Client: The site on my target, Staphostatin B from Staphylococcus, features a phenylalanine on a beta strand, with acidic loops nearby. My binder is a nanobody.

Target sequence: MDKININVKYLESLSKAEEELLNHFKGEWISQDDSLSVNIRILFAEPSDLEDIYDIKTISTTDNELTLSQTSTQDFVVCLKKKDLQHISYEVMDIEGIGSSKPYLLEKG

Starting nanobody: DVQLVESGGGLVQPGGSLRLSCAASESLTRYNLMAWYRQGPGEQRELVAVIFGGGDSNYADSVKGRFTISRDNAKNMVYLLMSNLRPEDTAVYYCNRGRNEPWGQGTQVTVSS

Predicted structure:
């Protein structure tokens, strides 16, 4: 099983609805075939020893979508979509390059 | 900060093969992708291949069918197997996690008769 950690920097400016959507993504999410685990954490302070910190690029409560980018690069974004209470989709989208990852349907672990 | 060290470059004749290596100072599972870039003389760095956290990969059209990106999470290594090399593949090759500063020193690949 491949394991990915996504550390999302908290934004104080989020609306209550946006915070609820962000909180939905927290935790461990596992693909149906158990080949991939994605663990999503919210960081309230930036530890100096973490390098995989993501900023929220967009959050849409209408589309149930969250996009994340690393502070130092714009080539790829992580796109998370809420599908239902127990499922999300995860995709790494290539903005200007050779193509995006396949989308993964993940179940709450 | 993660350190990435490229190696395995060299001089090879057209049609030859090389395997490039990228040693990471930290676990590769901290990243949602790893990629190889190359920069020819007087050119910008271009994305050549990417391997995503789920194990799928994509390639630039110019190298499809000739290059294979892979990784070994246990050894914190990313590889680029290059086959059927052409003179236009001559470049300094870099591994990176998505155009993230700083870049390593790279490894020179020269394809020449």

How do they fit together?

Consultant: All structures and binding outcomes here come from computation, not measurement. Numbering runs sequentially along each chain, with no antibody scheme. That phenylalanine is the target's Phe76, which meets the binder's Leu33, Leu47, Val50 and Phe52. The binder's CDR2 also lies along the target's loop from Ile98 to Lys102, while its CDR3 arginines pair with the target's Glu51 and Asp75. Each round alters the template, meaning the best design so far, and is judged against it.

Client: What happens with Tyr31Trp in CDR1 and Gly54Leu in CDR2?

Consultant: The nanobody is predicted to bind far more weakly, with no reliable placement on the target. The original Tyr31 only grazes the target's Glu51 and Asp52, and Gly54 skims its Asp2, Leu36 and Tyr104. Both substitutions add bulk, and either could be responsible.

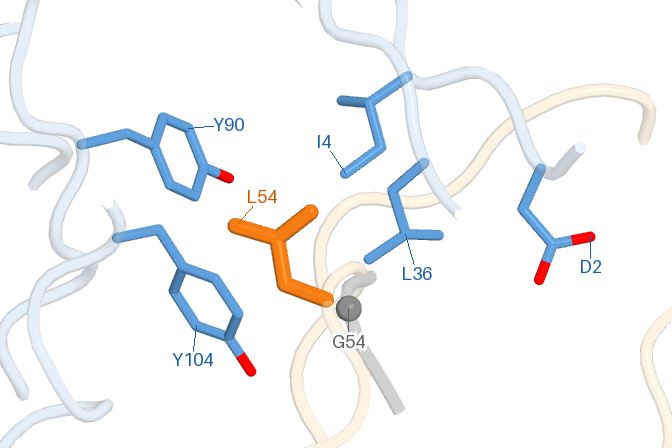
Gly54Leu near the target's Asp2, Leu36 and Tyr104, with the old side chain gray, the new one orange and target residues blue. The close-ups each come from a single predicted structure, whose polar contacts are dashed; the description keeps to bonds found in a majority of the models.

Client: And smaller residues there, Tyr31Ser and Gly54Ser?

Consultant: Again the prediction is much weaker binding, without a dependable complex. Size alone seems a poor explanation. Both rounds remove Gly54, which may allow a backbone turn that other residues resist, but both also remove Tyr31.

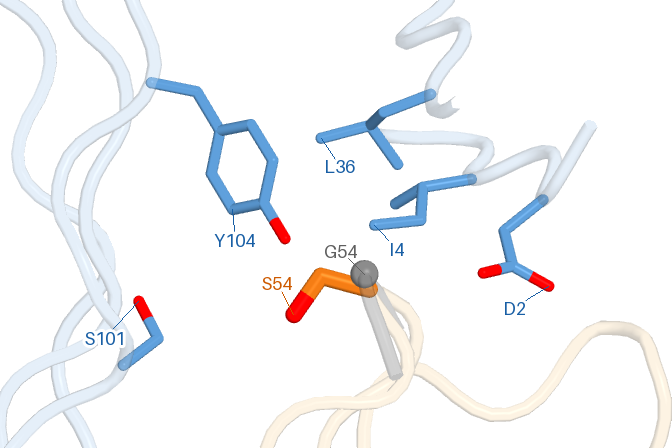
Gly54Ser with the target's Asp2, Leu36 and Tyr104.

Client: What about Leu33Asn alone, in CDR1?

Consultant: It is predicted to bind far more weakly. Leucine rests against the target's Phe76, and the asparagine version finds no settled position. In this template, a polar amide apparently cannot replace that hydrophobic contact.

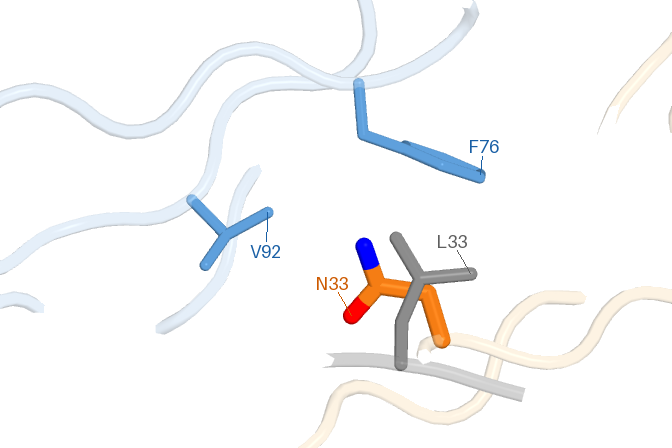
Leu33Asn beside the target's Phe76 and Val92.

Client: How do Thr29Ser and Asn32Gly fare, both in CDR1?

Consultant: The pair is predicted to bind more weakly. Thr29 brushes the target's Lys3 and Ile4, whereas serine settles against its Asp2. Glycine gives up Asn32's hydrogen bond to the target's Tyr54 and only skims Ile4, Tyr90 and Val92. That lost bond is a plausible cost, though the substitutions are not separated.

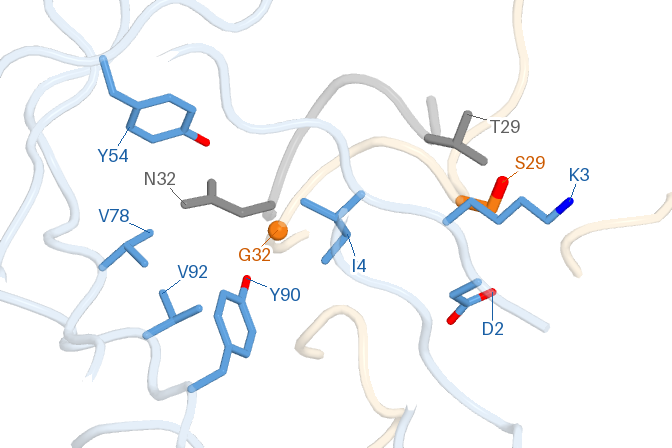
Asn32Gly and Thr29Ser with the target's Asp2, Ile4, Tyr54 and Tyr90.

Client: Suppose we make Gly53Arg in CDR2 and Gly98Ala in CDR3?

Consultant: Predicted binding is far weaker, and no convincing complex forms. Gly53 lies lightly against the target's Asp2, Ile4 and Leu36, and Gly98 against its Thr73, Asp75 and Phe76. Either new side chain might crowd its neighbors.

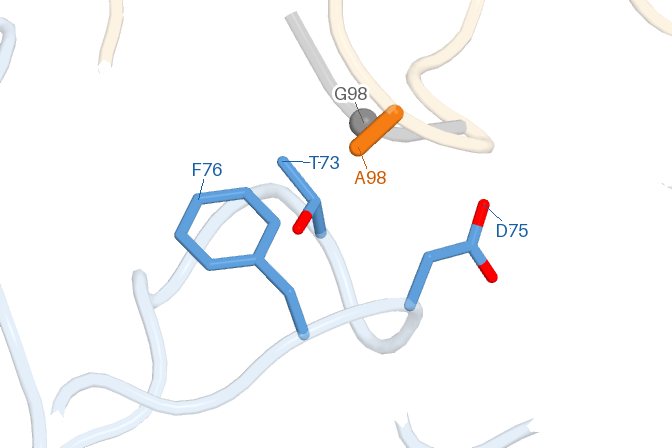
Gly98Ala near the target's Thr73, Asp75 and Phe76.

Client: What does Arg99Lys do in CDR3?

Consultant: This design is predicted to bind more tightly, and it becomes the template. Arginine forms a salt bridge with the target's Asp75; lysine still leans on Asp75 but pairs with Glu96. Elsewhere, the binder's Arg30 gains a salt bridge to the target's Asp52, while its Asn73 loses a hydrogen bond to the target's Asp2. The rearranged charge pairs may explain the gain.

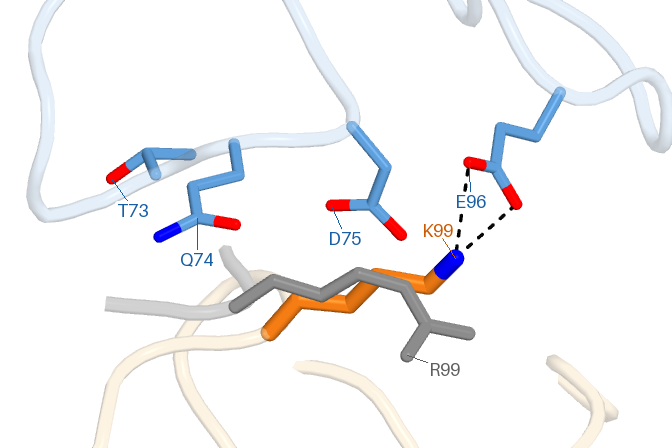
Arg99Lys with the target's Asp75 and Glu96.

Client: And Gly53Ile with Asp56Glu, both in CDR2?

Consultant: They are expected to bind much more weakly, with no trustworthy docking. Asp56 touches the target's Ser101 and hydrogen bonds to its Tyr104 and the backbone of Lys102. Glutamate keeps the charge but may overreach those partners, or isoleucine may be too large for position 53.

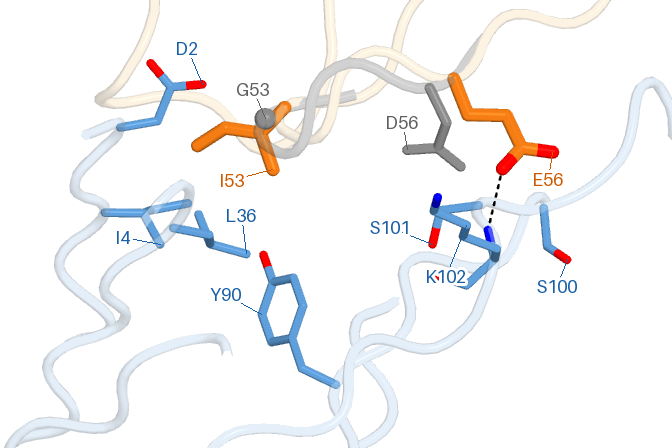
Asp56Glu and Gly53Ile with the target's Ile4, Leu36, Ser101 and Lys102.

Client: What of Arg30Asp and Leu33Ile in CDR1, plus Gly55Val in CDR2?

Consultant: Far weaker binding is predicted, and the placement is uncertain. Arg30 forms salt bridges with the target's Glu51 and Asp52, so aspartate would face like charges. That is a natural suspect, but isoleucine also reshapes the side chain meeting the target's Phe76, and valine replaces a flexible glycine near its Tyr104.

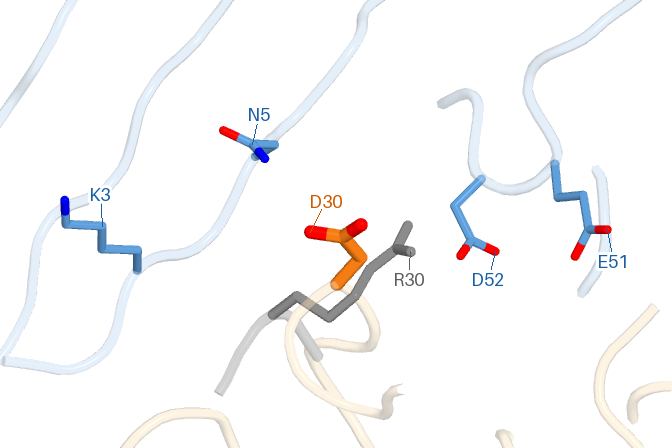
Arg30Asp with the target's Glu51 and Asp52.

Client: How does Leu33Asn do now that the template has Lys99?

Consultant: It is still predicted to bind far more weakly. Leucine's contact with the target's Phe76 again gives way to an unresolved complex, so the CDR3 change does not compensate.

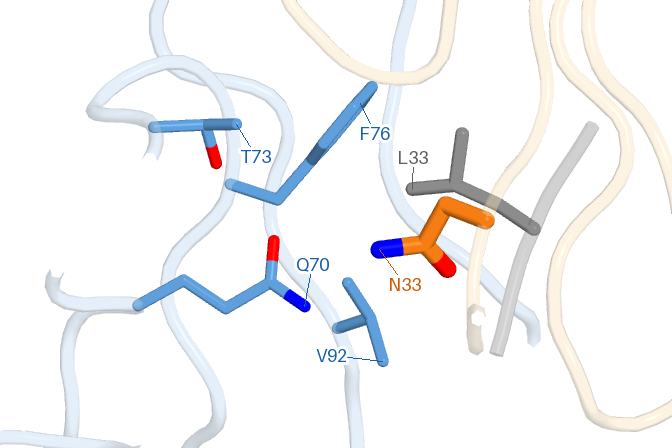
Leu33Asn with the target's Thr73, Phe76 and Val92.

Client: What about Arg97Gln in CDR3?

Consultant: The design is predicted to bind much more weakly. In this template Arg97 pairs with the target's Asp52, whereas neutral glutamine merely grazes its Thr73. The binder's Thr29 also loses a backbone hydrogen bond to the target's Lys3, and Leu47 leaves Phe76. Despite new hydrogen bonds elsewhere, the positive charge seems important beside this acidic loop.

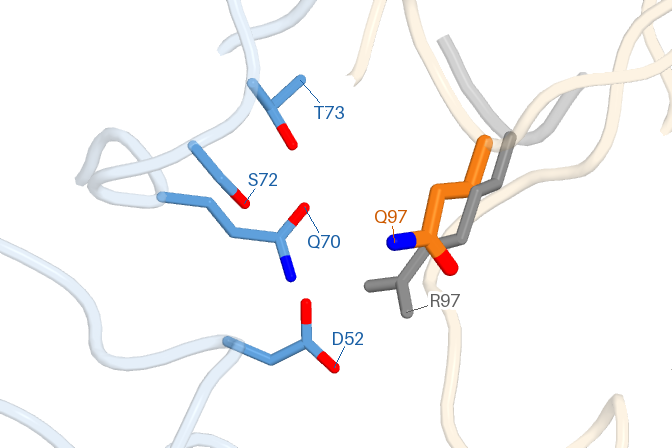
Arg97Gln with the target's Asp52 and Thr73.

Client: And Tyr59Leu in CDR2, with Lys99Arg and Glu101Ala in CDR3?

Consultant: Together they are predicted to bind more tightly, and all carry into the template. Position 59 only brushes the target's Ile98, before and after. The restored Arg99 keeps the salt bridge to the target's Glu96 and hydrogen bonds to Asp75 through its own backbone. Glu101 has no steady partner, while alanine just reaches the target's Thr73. The binder's Asn32 also gains a hydrogen bond to the target's Tyr90. Shedding a negative charge near an acidic surface may help, but no substitution can be credited alone.

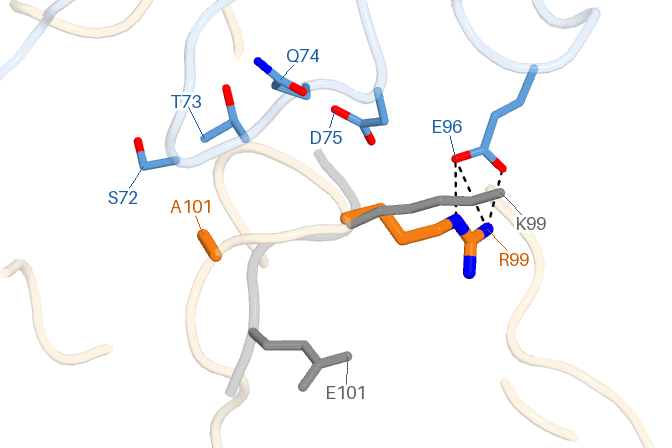
Lys99Arg and Glu101Ala with the target's Thr73, Asp75 and Glu96.

Client: What follows from Asn32Ser, Gly54Leu and Asn100Gln, one in each CDR?

Consultant: The prediction is far weaker binding, with no credible arrangement. Asn32 hydrogen bonds to the target's Tyr54 and Tyr90, which serine may be too short to reach. Glutamine lengthens a side chain resting on the target's Thr73, and Gly54 is again replaced, so the cause stays open.

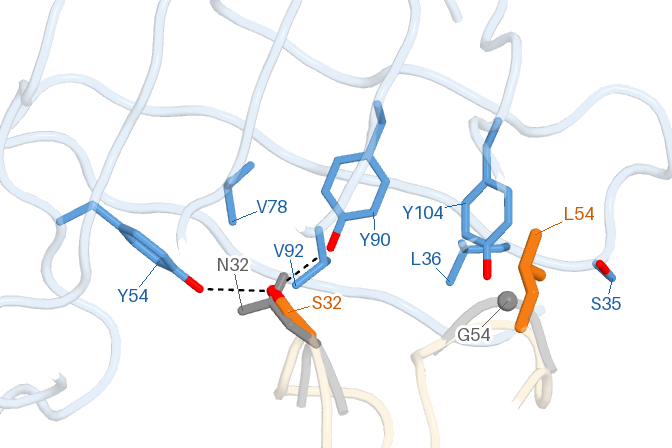
Asn32Ser and Gly54Leu with the target's Leu36, Tyr54, Tyr90 and Tyr104.

Client: How about Gly53Val by itself?

Consultant: It is predicted to bind about as tightly as the template, which stays unchanged. Valine nestles against the target's Leu36 and Tyr90, going beyond glycine's glancing contacts. However, the binder's Thr29 loses its backbone bond to the target's Lys3, and Leu33 leaves the target's Ile95. Gains and losses appear to cancel.

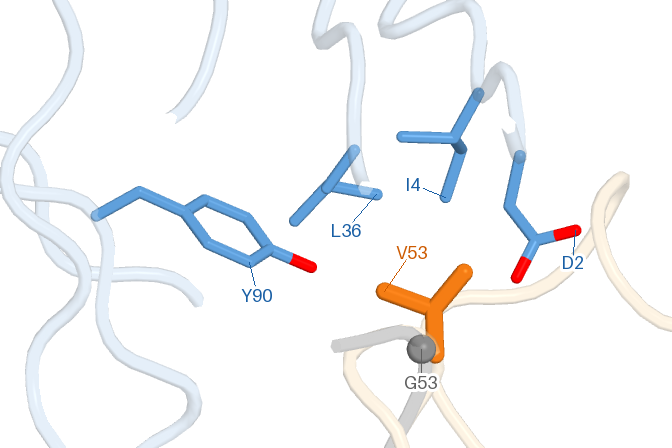
Gly53Val with the target's Leu36 and Tyr90.

Client: And Thr29Ser together with Leu33Asn?

Consultant: That combination is predicted to bind far more weakly and has no well-defined position. In the template, Thr29 rests on the target's Asp2 and bonds to Lys3 through the backbone, while Leu33 covers the target's Phe76 and Ile95. Losing leucine could suffice, given the earlier rounds.

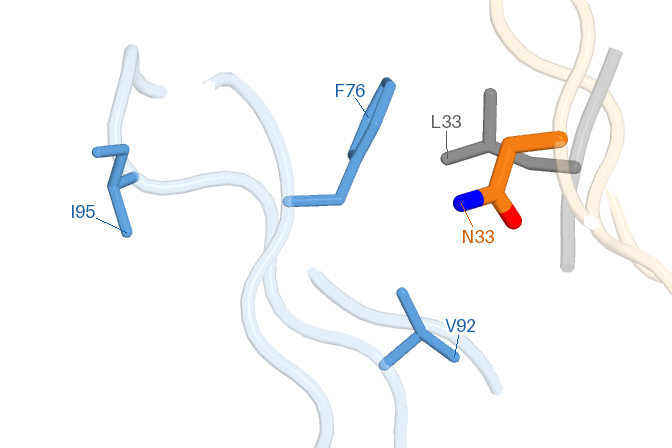
Leu33Asn near the target's Phe76, Val92 and Ile95.

Client: What if Leu33Asn comes with Gly53Val?

Consultant: This pair is predicted to bind more tightly, and both enter the template. Asn33 keeps the contact with the target's Phe76, though not Ile95, and the binder's Ala35 and Leu47 join it on that ring. Val53 now fits against the target's Asp2, Ile4, Leu36 and Tyr90. Valine alone makes little difference, and asparagine does badly wherever Gly53 remains, so they seem interdependent. Perhaps valine anchors the binder in a position that suits asparagine.

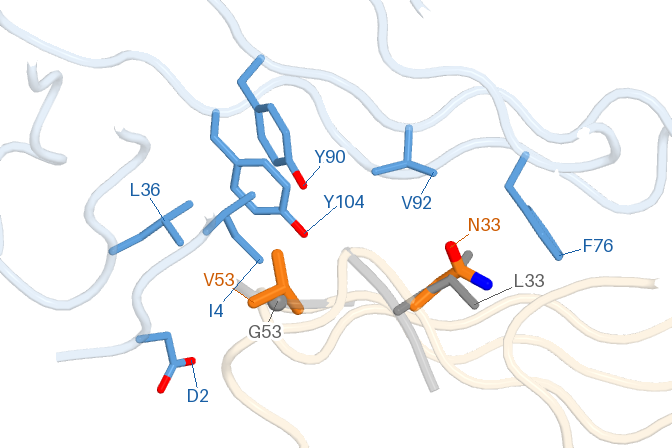
Gly53Val and Leu33Asn with the target's Ile4, Leu36, Phe76 and Tyr90.

Client: What do Asn33Ser and Leu59Ile do?

Consultant: Much weaker binding is predicted. Serine still meets the target's Phe76, and isoleucine grazes its Ile98 just as leucine does, so the direct contacts explain little. The binder's Ala35 and Leu47 come off Phe76, and Val53 leaves the target's Ile4, suggesting a looser hydrophobic fit despite some new hydrogen bonds.

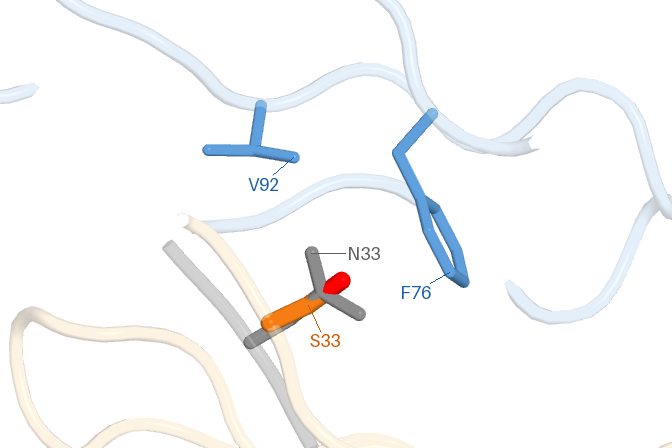
Asn33Ser beside the target's Phe76 and Val92.

Client: And Val53Gln?

Consultant: It is predicted to bind far more weakly, with no reliable fit. Valine occupies a largely hydrophobic niche lined by the target's Ile4, Leu36 and Tyr90, where glutamine is probably too long and polar. It may also withdraw the support that Asn33 seems to need.

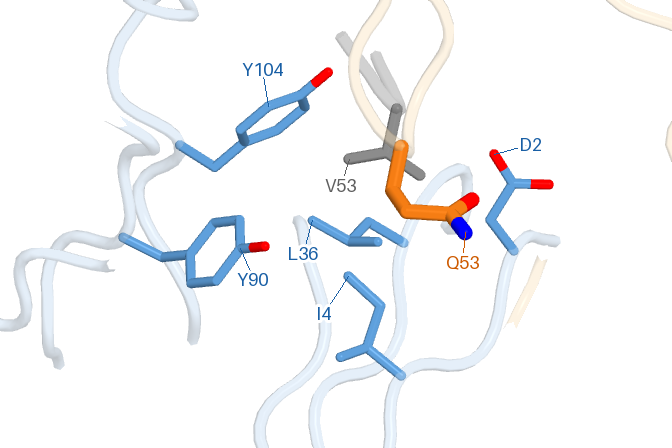
Val53Gln with the target's Ile4, Leu36 and Tyr90.

Client: Which design comes out best overall?

Consultant: The one carrying Leu33Asn, Gly53Val, Tyr59Leu and Glu101Ala, with position 99 back at arginine. It is predicted to bind far more tightly than the starting nanobody, and its interface is modelled with confidence.

Final nanobody: DVQLVESGGGLVQPGGSLRLSCAASESLTRYNNMAWYRQGPGEQRELVAVIFVGGDSNLADSVKGRFTISRDNAKNMVYLLMSNLRPEDTAVYYCNRGRNAPWGQGTQVTVSS

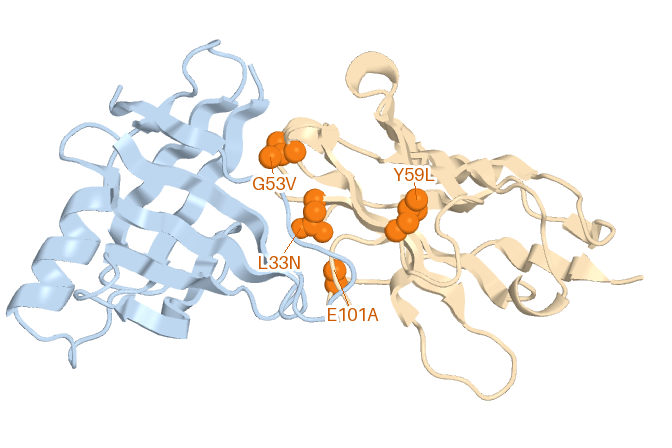
The whole final complex, with the target pale blue, the binder pale orange and side chains that differ from the start as orange spheres.

Client: So what does this target want from a binder?

Consultant: The predictions favor enclosing the target's Phe76 with the binder's Ala35, Leu47, Val50 and residue 33, and placing a compact hydrophobic valine at binder position 53. Position 33 does best as asparagine alongside that valine, and otherwise as leucine.

Around this center, they favor positive side chains facing the target's acids: Arg30 toward Glu51 and Asp52, lysine or arginine at 99 toward Glu96, and Arg71 toward Asp2. Arginine is also preferred to glutamine at 97, though in the final design it meets the target's Ser72 and Thr73. The binder's Asn32 hydrogen bonds to the target's Tyr54 and Tyr90, and its Asp56 to Lys102 and Tyr104. Its Phe52 and Asn58 also hold the target's loop around Ser100, although neither is varied.

The predictions argue most clearly against glutamine at binder positions 53 or 97, and against Asn33 without Val53. They also discourage larger residues than valine at 53, an acid at 30, shortening residue 32 and replacing Gly54, though those warnings rest largely on substitutions made in combination.